The target is a YCII-related domain-containing protein from Micrococcales, or possibly one domain of it. Its modelled binding site spans helices and loops, where a small hydrophobic patch adjoins a strongly acidic stretch.

Target sequence: MIAVIASFTDDPARLELRPRHRERLVELHEQGLVVAAGPFGDQSGSLVLFDTDDLDEVRAAIDADPYYSAPGVTVETIQPWSIIAGAIG

Starting nanobody, numbered sequentially: EVKLVESGGGLVQPGGSLRLSCAASGFTVSYSHMGWYRQTPGKQRDLVADIRASGTTNYGDSVKGRFTISRDNTKNTVYLQMNSLKPEDTAVYYCARLRLKGGLEIFYWGQGTQVTVSS

In silico complex, binder last:
């Protein structure tokens, strides 16, 4: 899996793009590319877990989503991630 | 639902050309690792060519220089251009969506299209 962490600032552009971004995450989950996605509890950022080890797929999905390029959104982390304990999905 | 539909197979003489098409639905080809495999009776399916989401391509040794994998993202379709066909290329050709999880695996198979190269 690959973990993507974004951070947010208050910007109207981010909030304008968020509804379509959330629809896109649901679509990617249905397609088997995203296993889980959601905001942090304080709404300061988000975590998306991609169900692939292929960084090219993750980068392509990020580049195609205008939310990740919007003012008020910064992609902080794109890293391989593995479950040691528990299960997701 | 995910579907992969191959077309373009047929009978061709040695030295001829064919173009296979794989129309995908239920997912986005441009974000996906896609491939072509082929199978002769009694053998396992062998990788022919693949294209990564980045557009990077890879080919099996026996088809390098003769076959070209490509995609049209506006049609959500993957192609295999097969030139200089030989009798040894006779097989059922399968489109596949690949996934890297620990190792490379096939996430979905198409139904296959027959290519026959004979004089």
């Amino acid at each position: 899996m690959i973990a993507v962490i974004a951070s947010f600032t208050d910007d109207p552009a981010r909030l304008e793009l968020r509804p379509r971004h959330r629809e896109r995450l649901v679509e990617l989950h249905e397609q088997g590319l995203v296993v889980a996605a959601g905001p942090f509890g304080d709404q300061s950022g988000s975590l998306v877990l991609f169900d692939t080890d292929d960084l090219d797929e993750v980068r392509a999905a990020i580049d195609a989503d205008p939310y990740y390029s919007a003012p008020g959104v910064t992609v902080e982390t794109i890293q391989p991630w593995s479950i040691i304990a528990g299960a997701i999905g | 639902e995910v579907k992969l539909v191959e077309s373009g197979g047929g009978l061709v003489q040695p030295g001829g050309s064919l173009r296979l098409s794989c129309a995908a639905s239920g997912f986005t080809v441009s974000y996906s690792h896609m491939g072509w495999y082929r199978q002769t009776p009694g053998k396992q399916r062998d990788l022919v060519a693949d294209i990564r989401a980045s557009g990077t391509t890879n080919y099996g040794d026996s088809v390098k220089g003769r076959f070209t994998i490509s995609r049209d993202n506006t049609k959500n379709t993957v192609y295999l251009q097969m030139n200089s066909l030989k009798p040894e290329d006779t097989a059922v050709y399968y489109c596949a969506r690949l996934r890297l999880k620990g190792g490379l695996e096939i996430f979905y198979w198409g139904q296959g299209t027959q290519v026959t190269v004979s004089s």

All structures and outcomes here are computed rather than measured, so real binding may differ.

## F107Y

Problem: Binder Phe107, in CDR3, grazes target Gln31. What does adding a hydroxyl through F107Y do?

Solution: The swap is computed to be unfavorable, leaving no reliable pose. So slight an original contact does not explain the loss.

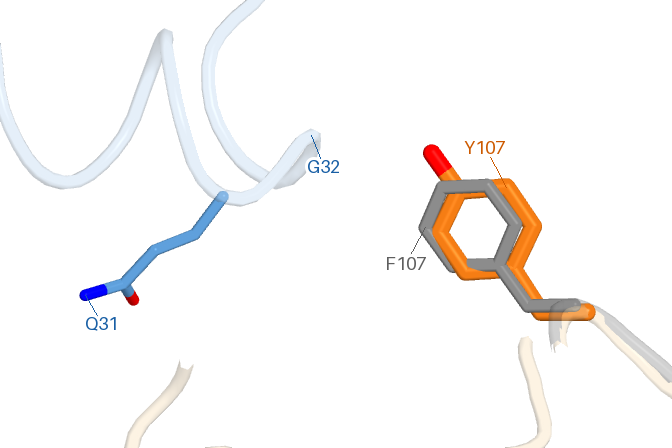
F107Y overlaid on the earlier pose near target Gln31 and Gly32, with the old side chain gray, the new one orange and target residues blue. These views use one predicted model apiece and draw its polar contacts as dashes; the text counts only contacts that most of the models share.

## T28N

Problem: In CDR1, binder Thr28 also brushes target Gln31. How does T28N fare?

Solution: This variant is a poorer predicted binder and cannot be placed with confidence. Threonine's branched shape may help organize the loop.

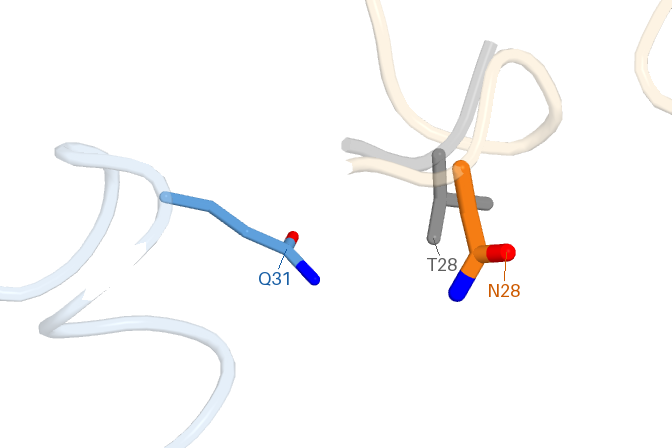
T28N beside target Gln31.

## T28V, R52D and S54N

Problem: Binder Thr28 skims target Gln31. In CDR2, Arg52 forms salt bridges with target Asp54 and Asp56, and Ser54 hydrogen-bonds to the latter. What follows from T28V, R52D and S54N?

Solution: The modelled interface deteriorates, and the pose becomes uncertain. Reversing a charge beside two aspartates could cause repulsion, though no swap is isolated.

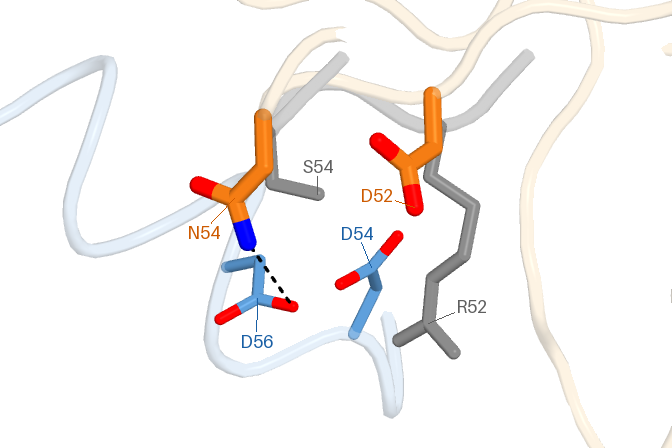
S54N and R52D with target Asp54 and Asp56.

## F27Y, L100R and F107M

Problem: Binder Phe27 in CDR1 rests against target Gln31, which Phe107 grazes. Leu100 in CDR3 lies against target Asp53 and Asp54. What do F27Y, L100R and F107M bring?

Solution: They bring a predicted loss, with no dependable placement. Adding positive charge near the acids is evidently not enough in this combination.

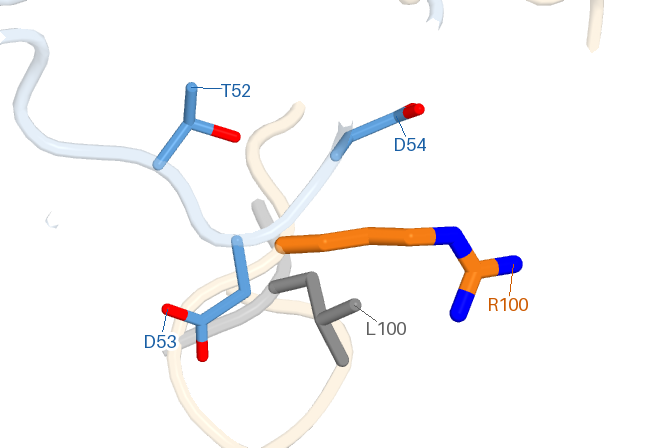
L100R with target Thr52, Asp53 and Asp54.

## H33I

Problem: Binder His33, in CDR1, hydrogen-bonds through its backbone to target Glu57. Does H33I matter?

Solution: It is computed to be unfavorable, and no clear pose emerges. Isoleucine retains the backbone atoms but might shift their position.

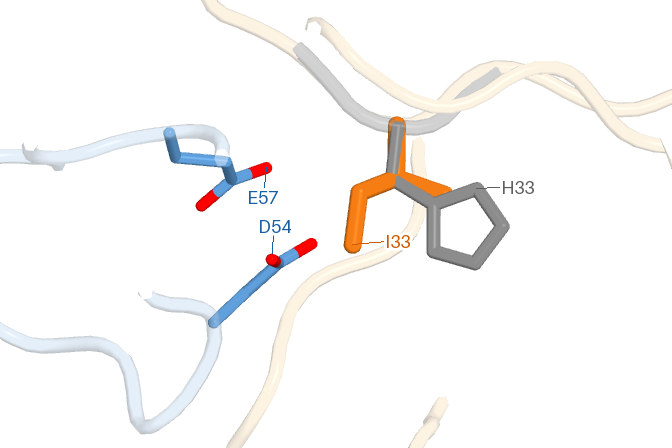
H33I overlaid on the earlier pose, with target Asp54 and Glu57.

## L100N

Problem: Binder Leu100 contacts target Asp53 and Asp54, bonding backbone to backbone with the former. What about the polar swap L100N?

Solution: The result is a poorer predicted binder of uncertain orientation. A nonpolar side chain may better support that backbone pairing.

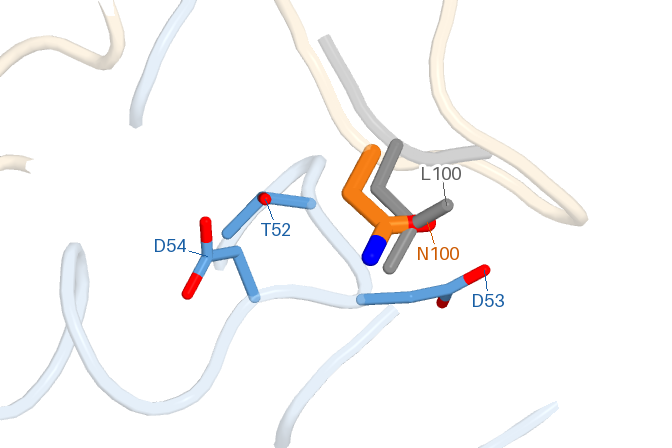
L100N with target Thr52, Asp53 and Asp54.

## S54D

Problem: Binder Ser54 sits against target Asp56 and hydrogen-bonds to it. How does S54D affect the interface?

Solution: The modelled interface deteriorates, with no trustworthy pose. Repulsion between neighboring carboxylates is a plausible cause.

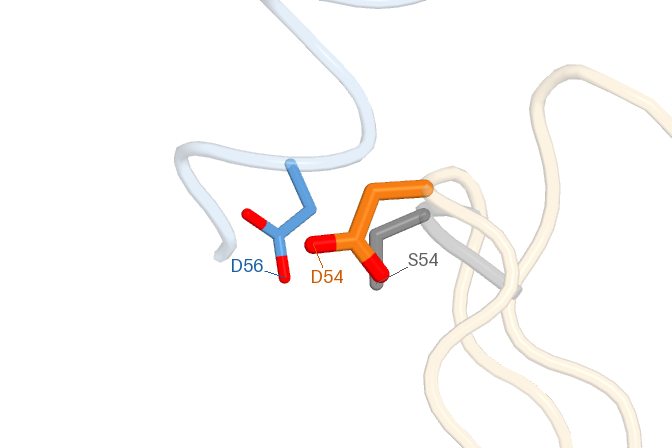
S54D beside target Asp56.

## S30R, Y31R and S54R

Problem: In CDR1, Ser30 brushes target Ala60, while Tyr31 covers target Leu28, Ala60 and Ala64 and hydrogen-bonds to target Arg24. Binder Ser54 meets target Asp56. What happens with S30R, Y31R and S54R?

Solution: A predicted loss follows, and the binder's position is unclear. Arginine may suit the hydrophobic patch poorly, but any of the swaps could contribute.

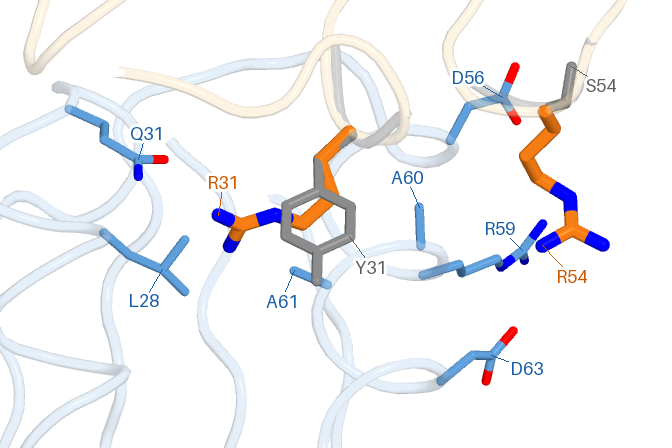
Y31R and S54R overlaid on the earlier pose, with target Leu28, Asp56, Ala60 and Ala61.

## S54A

Problem: Binder Ser54 offers a hydroxyl to target Asp56. What if S54A removes it?

Solution: Removal is computed to be unfavorable and yields no convincing complex. The hydrogen bond probably helps hold the starting design in place.

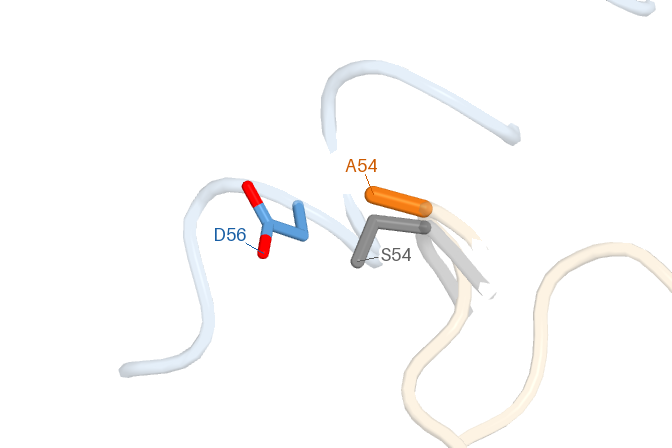
S54A beside target Asp56.

## F107S

Problem: Binder Phe107 only just reaches target Gln31. What comes of shrinking it with F107S?

Solution: The modelled interface improves, and this variant becomes the working design. Ser107 makes no lasting target contact. Nearby in CDR3, Arg99 gains hydrogen bonds to the backbones of target Gly32 and Asp51 and settles against target Thr52. Binder Arg97 loses its bond to the backbone of target Gln31, and binder Lys101 stops packing against target Asp51. The benefit appears indirect, perhaps through a repositioned CDR3.

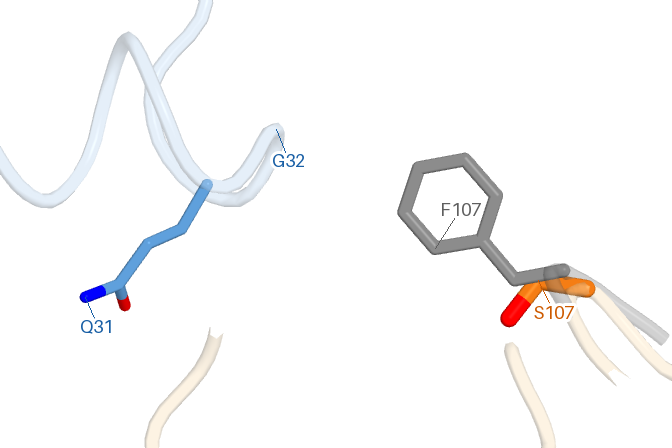
F107S with target Gln31 and Gly32.

## Y31F, H33Y and L100I

Problem: Binder Tyr31 now covers target Leu28, Leu33, Ala60, Ala61 and Ala64. Binder His33 and Leu100 make backbone hydrogen bonds to target Glu57 and Asp53, respectively. How do Y31F, H33Y and L100I fare?

Solution: The variant is a poorer predicted binder. Phe31 keeps the patch except for target Leu33, and Ile100 keeps the backbone pairing, but Tyr33 merely brushes target Asp54 and Glu57. Binder Arg99 leaves target Thr52 and trades its salt bridge with target Glu57 for one with Asp51. Reduced contact with that glutamate may matter, though no single swap can be blamed.

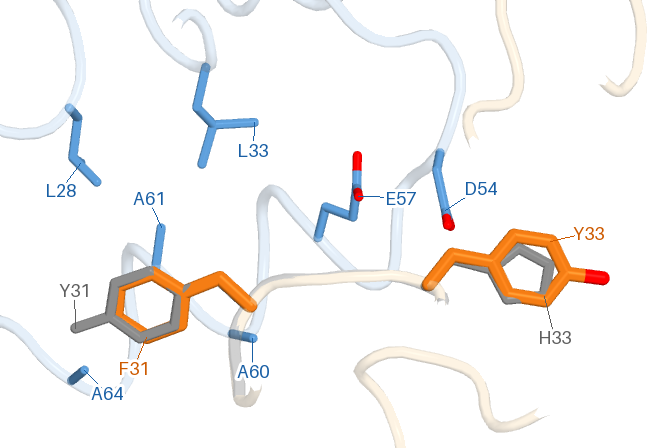
Y31F and H33Y with target Leu28, Leu33, Asp54, Glu57, Ala60, Ala61 and Ala64.

## R52N, R97E and R99N

Problem: Binder Arg52 pairs with target Asp54 and Asp56, and binder Arg97 grazes target Gln31. Binder Arg99 forms a salt bridge with target Glu57 and engages target Gly32, Asp51 and Thr52. What do R52N, R97E and R99N do?

Solution: They cause a large predicted loss, leaving no credible pose. Removing these positive charges while adding a negative one probably spoils the match to the acidic surface.

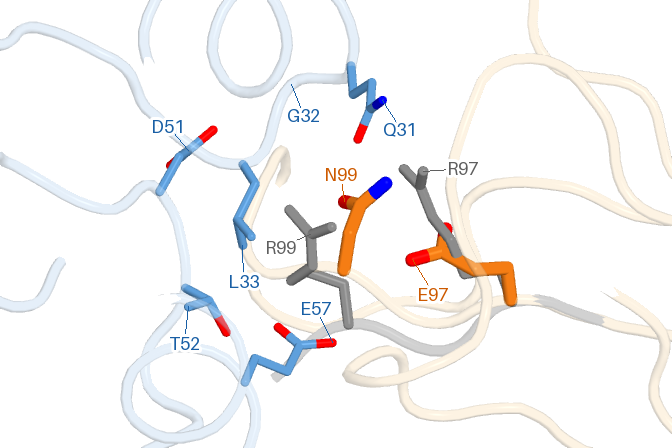
R99N and R97E overlaid on the earlier pose, with target Gln31, Gly32, Asp51, Thr52 and Glu57.

## S54K

Problem: Binder Ser54 still hydrogen-bonds to target Asp56. What does a positive charge from S54K do?

Solution: It is computed to be strongly unfavorable, with the placement unresolved. Despite its complementary charge, lysine may be too long for this close contact.

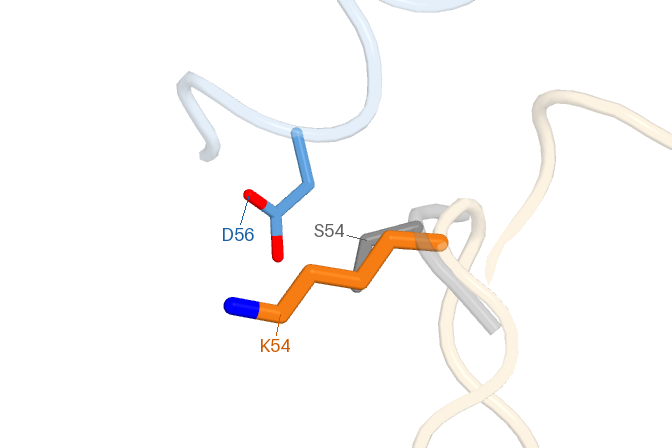
S54K beside target Asp56.

## L100Y

Problem: Binder Leu100 lies along target Asp53 and Asp54. How does the aromatic swap L100Y compare?

Solution: The modelled interface deteriorates sharply, and no firm pose remains. The bulky ring might obstruct the close approach of the two backbones.

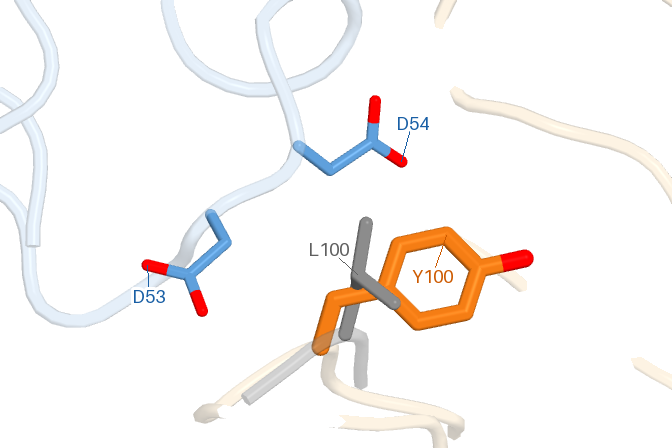
L100Y with target Asp53 and Asp54.

## S30R, S32R and G102F

Problem: In CDR1, Ser30 and Ser32 lightly touch target Ala60 and Glu57, respectively. In CDR3, the backbone of Gly102 hydrogen-bonds to target Asp53. What results from S30R, S32R and G102F?

Solution: This is a far poorer predicted binder, without a reliable arrangement. The larger side chains may crowd the interface, or the turn may need glycine's flexibility.

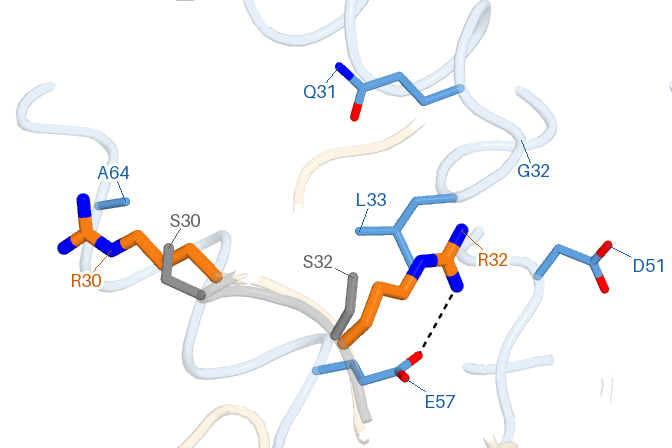
S32R and S30R with target Gln31, Gly32, Leu33, Asp51, Glu57 and Ala64.

## L98I

Problem: Binder Leu98, in CDR3, skims target Glu57. What happens when L98I moves its branch point?

Solution: The swap is computed to be roughly neutral and is not kept. Ile98 makes the same faint contact. Binder Thr28 gains a hydrogen bond to target Gln31, while binder Ser54 loses its bond to target Asp56. Binder Arg99 loses its bond to target Gly32 and its packing against target Thr52. These changes may offset one another.

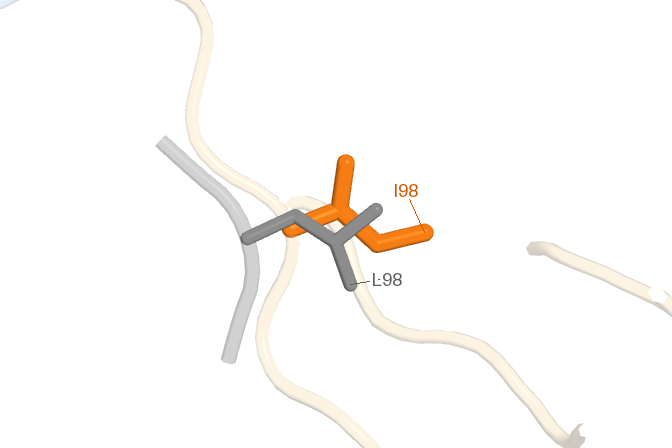
L98I, with no target residue near enough to draw.

## Y31M, R52K and A53R

Problem: Binder Tyr31 covers the hydrophobic patch. In CDR2, Arg52 pairs with target Asp54 and Asp56, and Ala53 nestles against target Asp56 and Glu57. What do Y31M, R52K and A53R bring?

Solution: The predicted loss is large, and the docking is uncertain. Losing the flat ring or overfilling alanine's space could be responsible, but the effects cannot be separated.

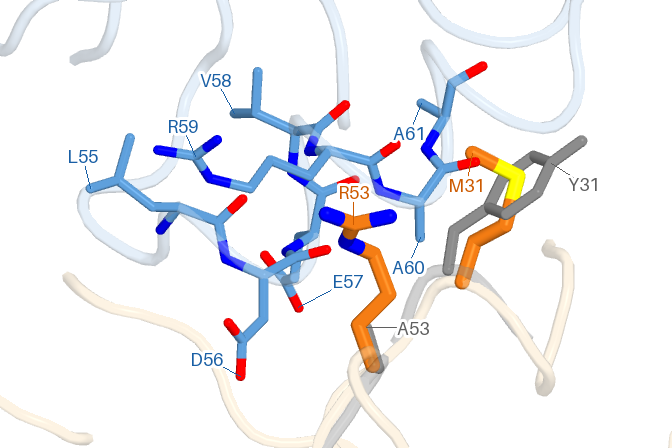
Y31M and A53R overlaid on the earlier pose, with target Leu55 through Ala61.

## Y31F, L100I and S107F

Problem: Binder Tyr31 sits on the hydrophobic patch, Leu100 meets target Asp53 and Asp54, and binder Ser107 has no stable target partner. How do Y31F, L100I and the reversion S107F fare?

Solution: The predicted gain is large, making this the working design. Phe31 covers the whole patch, Ile100 retains the backbone pairing, and Phe107 makes no persistent target contact. Binder Thr28 gains backbone and side-chain hydrogen bonds to target Gln31, and the backbone of binder Gly103 bonds to target Asp53. Binder His33 and Ser54 lose their hydrogen bonds to the target, and binder Arg99 leaves target Thr52.

Phenylalanine may suit the nonpolar patch better without the hydroxyl, while isoleucine may steady CDR3. The same pair gives a predicted loss alongside binder Tyr33 and Ser107, so its surroundings appear to matter.

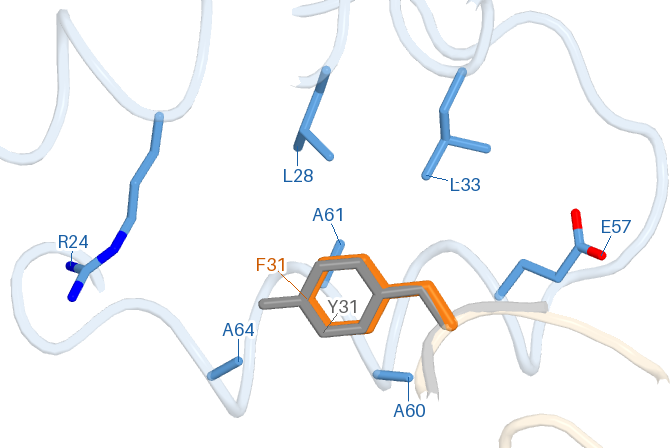
Y31F with target Arg24, Leu28, Leu33, Glu57, Ala60, Ala61 and Ala64.

## What the target wants

The best design overall is the last variant: EVKLVESGGGLVQPGGSLRLSCAASGFTVSFSHMGWYRQTPGKQRDLVADIRASGTTNYGDSVKGRFTISRDNTKNTVYLQMNSLKPEDTAVYYCARLRIKGGLEIFYWGQGTQVTVSS

It differs from the start only by Y31F and L100I, which together make a far better predicted binder. Confidence in its modelled interface is moderate.

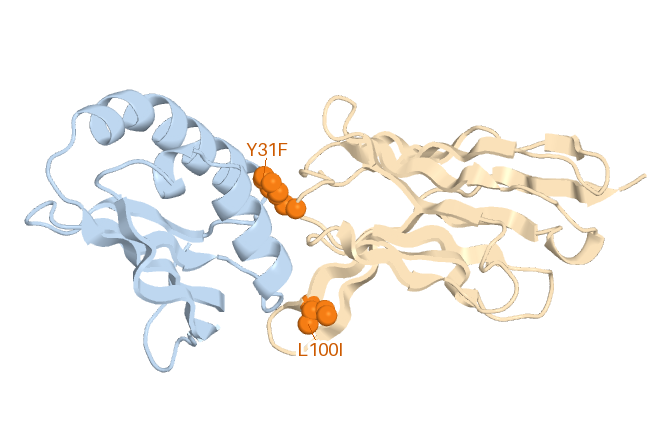
The final complex, with the target pale blue, the binder pale orange and the side chains changed by Y31F and L100I as orange spheres.

The predictions favor an aromatic ring at binder position 31, phenylalanine in the best design, over target Leu28, Leu33, Ala60, Ala61 and Ala64. Beside it, binder Thr28 hydrogen-bonds to target Gln31. In CDR2, they favor small residues, Ala53 and Ser54, against target Asp56.

In CDR3, the favored arrangement has Arg99 reaching the backbones of target Gly32 and Asp51, and binder Lys101 forming a salt bridge with that aspartate. The backbones of binder Ile100, Gly102 and Gly103 hold target Asp53, which suggests keeping an aliphatic residue at 100 and glycines in the turn.

The predictions argue against acidic swaps in CDR2, alanine or lysine at binder position 54, asparagine or tyrosine at 100, and stripping away the existing arginines together. They also favor leaving binder His33 alone. Although the site is acidic, every variant that introduces arginine or lysine is a poorer predicted binder, so fit appears to matter as well as charge.